Replacements in an antibody Fv against a sigma-70 region 4 domain

The starting design was an antibody Fv whose heavy and light chain loops sat against a largely helical surface. Its target was an RNA polymerase sigma factor 70 region 4 type 2 domain-containing protein from Acidobacteriota, possibly just one domain of it.

Target: MDRLEKVALLKKGLSRLSPELREAVILRDIEELSYQEIGNILRIPDGTVKSRINRGRVELAKYLQKYRPFTHGFSA

Starting design: VH: EVQLVQSGAEVKKPGESLKISCKGSGYSIAKSRVGWVRQMPGEGLEWLGIILADYSFIKYSPSFQGQVTISVDKSINTAYLHWSSLKASDTAMYFCARYFGFGKKEKKGEKEKYPWGQGTLVTVSS VL: EIQMTQSPSTLSASVGDRVTITCRASQSFSKYLAWYQQKPGKAPKLLIYKASILQSGVPSRFSASGSGTEFTLTISGLQPDDFATYYCQQNGADPSAFGQGTKVEIK

All structures and changes in binding described here were computed, and none was checked by measurement. Numbering is sequential along each chain. Antibody residues are marked heavy or light, and all others belong to the target.

In CDR-H2, heavy Tyr55 lay against Lys11, Leu14, Ile26 and Ile30, heavy Phe57 rested on Glu23, and heavy Ser56 touched Ser15 and made a backbone hydrogen bond to Arg22. Salt bridges joined heavy Asp54 to Lys11, heavy Lys59 to Glu23 and heavy Arg33 to Glu31. Heavy Phe102 covered Leu27, Glu31, Leu33 and Ile41, while the light chain met Glu37, Ile41 and Arg43.

The first step was light Tyr32→Arg, at a CDR-L1 residue that hydrogen-bonded to Glu37. It ranked far worse, and no reliable bound arrangement emerged. Although arginine could in principle pair with glutamate, the site may have needed the shape of the ring.

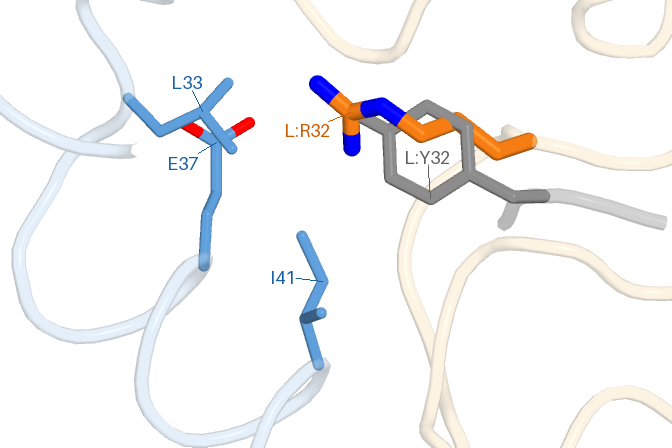
Light Tyr32→Arg near target Leu33, Glu37 and Ile41, with the old side chain gray, the new one orange and target residues blue. Throughout, dashed lines are the polar contacts of just the one model drawn; the text goes by what most predictions agree on, which may be fewer bonds.

Light Asp94→Phe replaced a CDR-L3 carboxylate that sat close to the like charge of Glu23, at a residue whose backbone bonded to that of Ile41. The modelled interaction got stronger, making this the best design so far. The phenylalanine kept the backbone bond and packed against Ile41 and Leu42, while heavy Phe57 gained contact with Ile26 and Leu27. Relief of repulsion and added nonpolar contact probably both contributed.

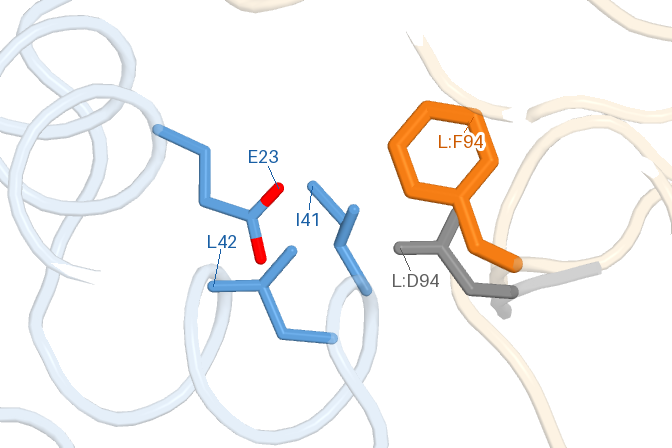
Light Asp94→Phe with target Glu23, Ile41 and Leu42.

Heavy Asp54→Tyr changed the residue salt-bridged to Lys11. The replacement was predicted to be harmful and was dropped. The tyrosine still touched Lys11, but the charge pair was gone, as was the contact between heavy Tyr55 and that lysine. A ring was apparently a poor substitute for a complementary charge.

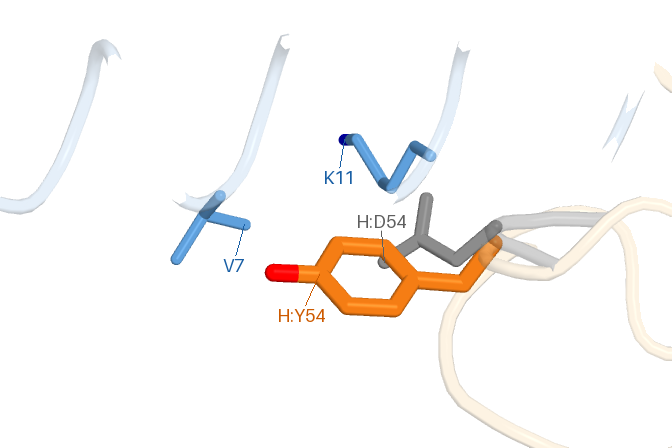
Heavy Asp54→Tyr with target Val7 and Lys11.

Heavy Tyr55→Phe + light Phe94→Leu altered the ring on Lys11, Leu14, Ile26 and Ile30 and the ring on Ile41 and Leu42. The pair was predicted to be tolerated, with no gain, and was not kept. Heavy Phe55 held the same contacts, suggesting that the hydroxyl mattered little. Light Leu94 retained Ile41 but lost Leu42. Elsewhere, heavy Lys104 reached Glu31 and Glu32 and heavy Phe102 left Leu33, so gains and losses may have cancelled.

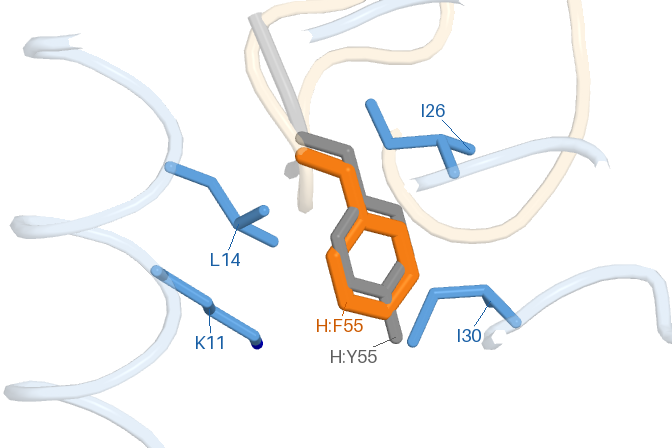
Heavy Tyr55→Phe with target Lys11, Leu14, Ile26 and Ile30.

Next came heavy Lys59→Gln + heavy Gly103→Arg. The lysine paired with Glu23, and the CDR-H3 glycine only grazed Glu31 and Leu33. This design ranked far lower and could not be placed on the target with confidence. Neutral glutamine cannot form a salt bridge, which is a plausible cause, though this step did not separate the two replacements.

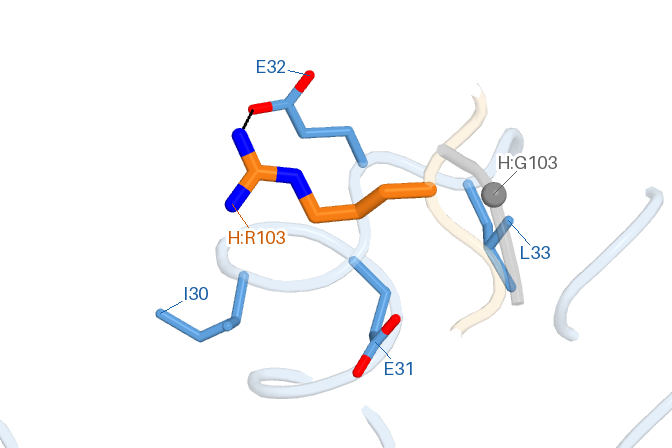
Heavy Gly103→Arg with target Ile30, Glu31, Glu32 and Leu33.

Heavy Asp54→Ser + light Ser30→Lys changed the partner of Lys11 and a CDR-L1 residue in faint contact with Asn40. The modelled interaction got much weaker. Heavy Ser54 hardly reached Lys11, and light Lys30 merely brushed Glu37 and Asn40. Packing also lapsed between heavy Ser56 and Arg22 and between heavy Phe102 and Leu27. Losing the Lys11 salt bridge may again have hurt, but the light chain lysine could share the blame.

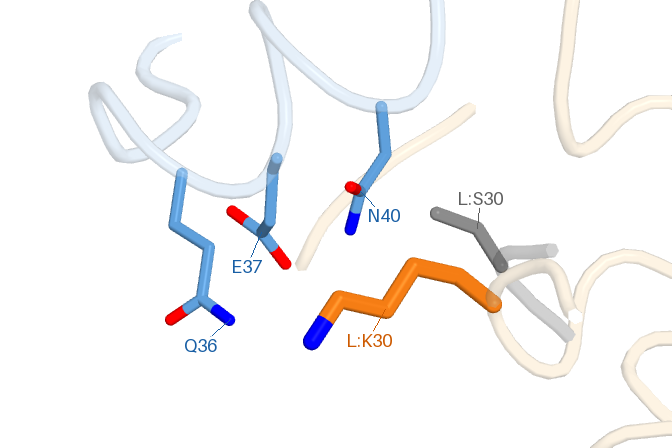
Light Ser30→Lys with target Gln36, Glu37 and Asn40.

Heavy Lys59→Arg exchanged one positive side chain for another opposite Glu23. It ranked worse than the best design so far. The salt bridge survived, so the contacts did not explain the drop. The bulkier guanidinium group may have fitted less well.

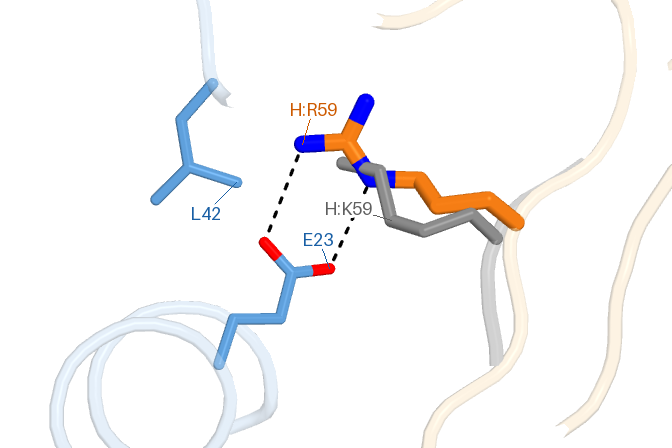
Heavy Lys59→Arg with target Glu23 and Leu42.

Heavy Lys59→Arg + heavy Phe102→Arg repeated that replacement and also changed the CDR-H3 ring lying on Leu27, Leu33 and Ile41. The combination was predicted to be severely damaging and gave no dependable model of the complex. Since heavy Arg59 alone had cost less, the further loss probably came from putting a charge on a hydrophobic patch.

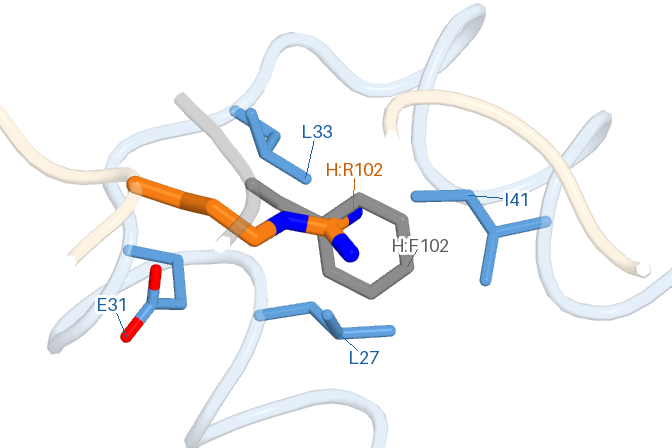
Heavy Phe102→Arg with target Leu27, Glu31, Leu33 and Ile41.

The following step was heavy Arg33→Tyr + heavy Gly103→Arg. In the best design so far, the CDR-H1 arginine no longer held any steady contact, and the glycine skimmed Glu31 and Leu33. The modelled interaction got much stronger, and both replacements were carried forward. Heavy Tyr33 hydrogen-bonded to Glu31 and packed against it, whereas heavy Arg103 scarcely touched it. The contacts hinted that a rigid ring held this glutamate better than a flexible charge, without settling the credit. Heavy Arg103 was evidently acceptable here, casting more suspicion on heavy Gln59 in the earlier pair.

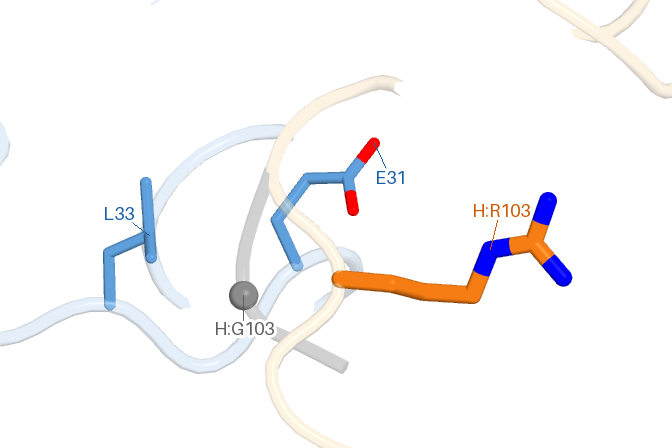
Heavy Gly103→Arg with target Glu31 and Leu33.

Heavy Lys104→Arg + light Gly92→Asn involved marginal contacts, the lysine with Glu37 and the glycine with Asn40 and Ile41. The result ranked far worse. Both new residues stayed marginal, and light Gln27 lost its hydrogen bond to Arg43. That seemed little to account for so large a fall, and CDR-L3 may have depended on the backbone freedom of glycine.

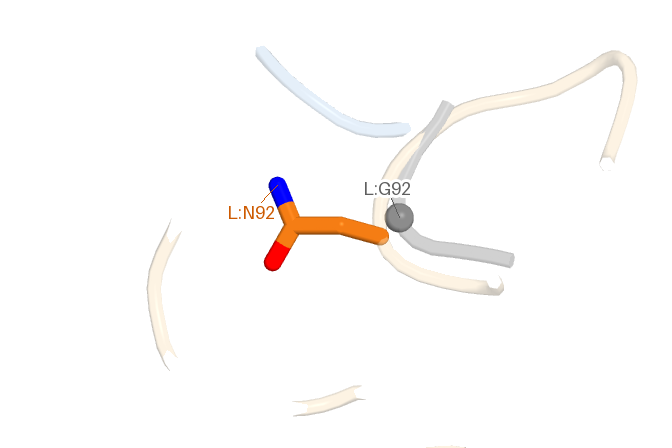
Light Gly92→Asn, with no target residue near enough to be drawn.

Heavy Tyr99→Met + heavy Phe102→Trp changed a residue with no steady target contact and the ring on Leu27, Leu33 and Ile41. The design ranked about level and was not adopted. The methionine likewise made no lasting contact. The tryptophan kept the hydrophobic contacts and added packing and a backbone hydrogen bond with Glu31, so the patch appeared to have room for a larger ring.

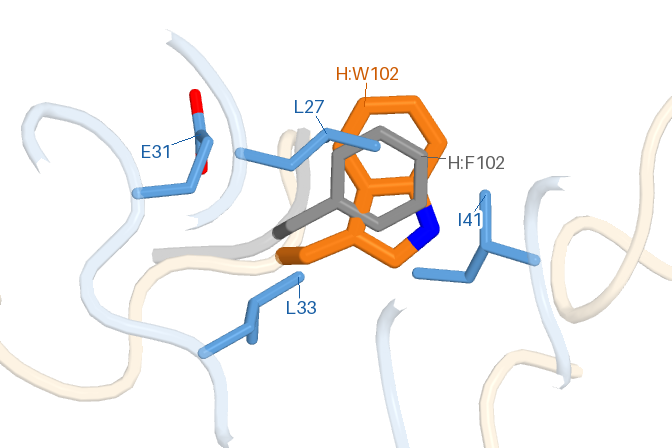
Heavy Phe102→Trp with target Leu27, Glu31, Leu33 and Ile41.

Heavy Tyr33→Arg + heavy Phe57→Met removed the tyrosine bonded to Glu31 and the ring spanning Glu23, Ile26 and Leu27. Together they were predicted to be very harmful. The arginine formed a salt bridge with Glu31, and heavy Phe102 gained a backbone bond to it, but the methionine reached only Ile26. The new polar contacts seemingly could not repay the lost aromatic packing, though the cost of each ring remained unknown.

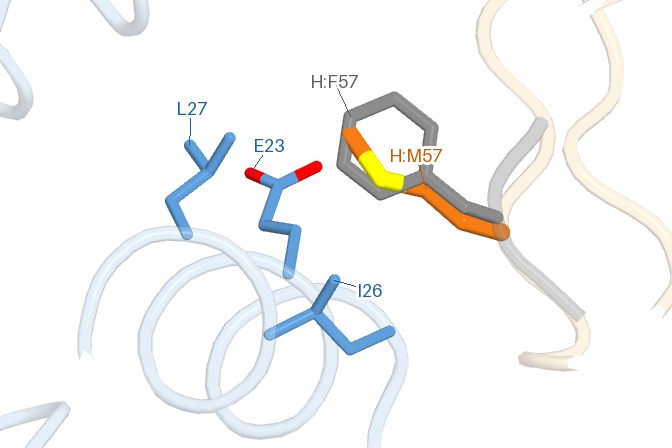
Heavy Phe57→Met with target Glu23, Ile26 and Leu27.

Heavy Arg103→Ser shortened a side chain that only brushed Glu31. It was predicted to be harmless but no improvement, so the arginine stayed. The serine made similarly faint contact, and heavy Lys59 lost its packing on Glu23. With the arginine dispensable, heavy Tyr33 became the likelier source of the earlier large gain, although serine is not a return to glycine.

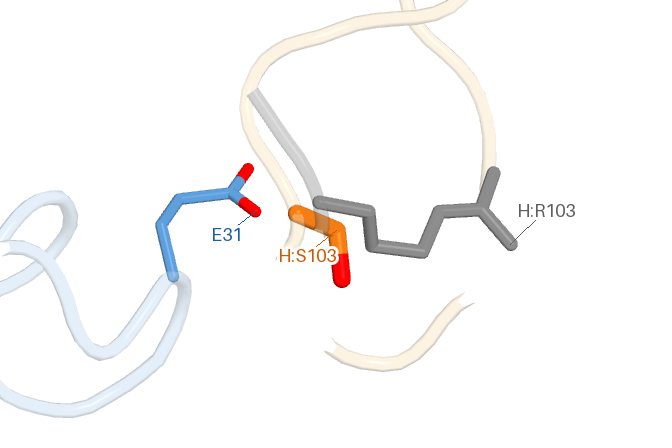
Heavy Arg103→Ser with target Glu31.

Heavy Phe102→Trp was then made alone, at the ring on Leu27, Leu33 and Ile41. The modelled interaction was essentially unchanged, and phenylalanine was retained. The tryptophan kept those contacts and added Glu31, suggesting that the smaller ring already covered the useful surface.

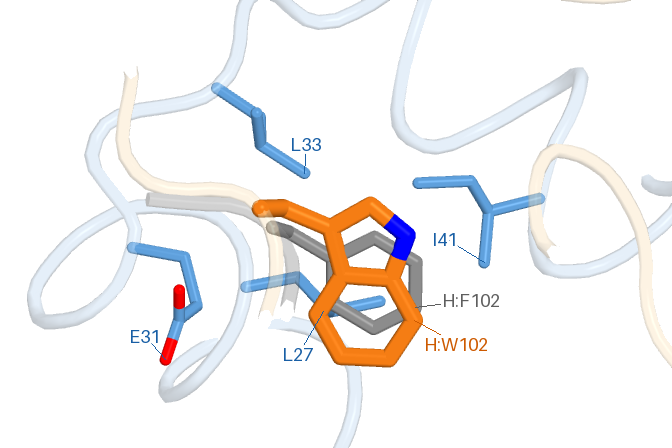
Heavy Phe102→Trp with target Leu27, Glu31, Leu33 and Ile41.

Heavy Lys31→Glu reversed the charge of a CDR-H1 residue that had no stable contact with the target. It was predicted to be tolerated, without benefit, and was left out. The glutamate found no partner either, which probably explained the indifference.

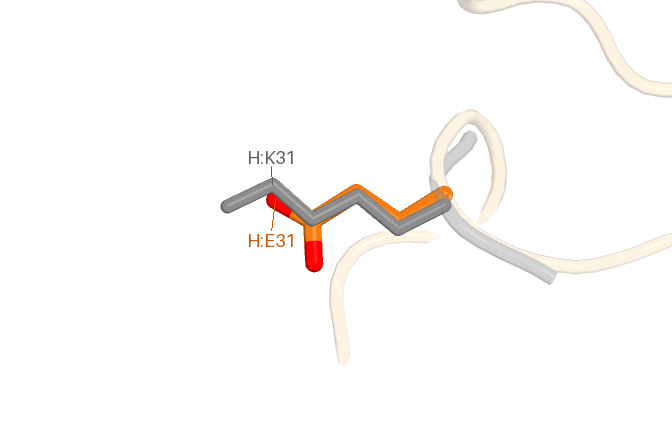
Heavy Lys31→Glu, with no target residue close enough to be shown.

Light Ala93→Thr enlarged a CDR-L3 residue that rested against Arg43. It ranked lower and was set aside. The threonine hydrogen-bonded to the backbone of Asn40 and Ile41 but gave up the Arg43 packing. The new bonds may not have paid for burying a branched, polar side chain.

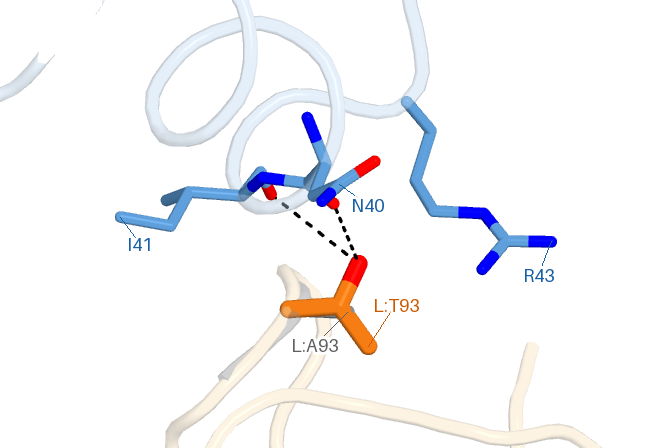
Light Ala93→Thr with target Asn40, Ile41 and Arg43.

The overall best design carried light Asp94→Phe + heavy Arg33→Tyr + heavy Gly103→Arg. It ranked far better than the start, and its interface was predicted with confidence.

Final design: VH: EVQLVQSGAEVKKPGESLKISCKGSGYSIAKSYVGWVRQMPGEGLEWLGIILADYSFIKYSPSFQGQVTISVDKSINTAYLHWSSLKASDTAMYFCARYFGFRKKEKKGEKEKYPWGQGTLVTVSS VL: EIQMTQSPSTLSASVGDRVTITCRASQSFSKYLAWYQQKPGKAPKLLIYKASILQSGVPSRFSASGSGTEFTLTISGLQPDDFATYYCQQNGAFPSAFGQGTKVEIK

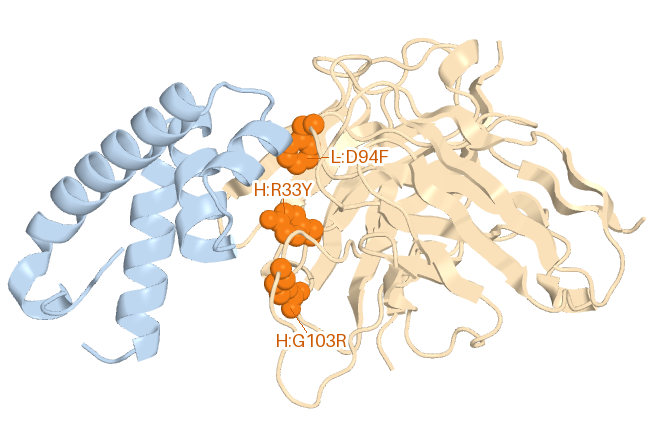
The whole final complex, with the target pale blue, the binder pale orange and the side chains that differ from the start as orange spheres.

Against this target, the predictions favored nonpolar side chains, chiefly rings, over the hydrophobic surface. That meant tyrosine or phenylalanine at heavy 55 for Leu14, Ile26 and Ile30, phenylalanine at heavy 57 for Ile26 and Leu27, phenylalanine or tryptophan at heavy 102 for Leu27, Leu33 and Ile41, and phenylalanine or perhaps leucine at light 94 beside Ile41. They also favored heavy Asp54 opposite Lys11, heavy Lys59 opposite Glu23, tyrosine at heavy 33 for Glu31 and at light 32, and small alanine at light 93 against Arg43. Heavy 31 and heavy 103 appeared permissive.

The predictions argued against an acid near Glu23, a charge on the Leu27 patch and the loss of either CDR-H2 salt bridge, and less firmly against altering light Gly92 or heavy Lys104. Although the surface was rich in glutamate, arginine at light 32, heavy 33 or heavy 59 never accompanied a predicted gain when introduced, and an extra hydrogen bond did not by itself make a design rank higher.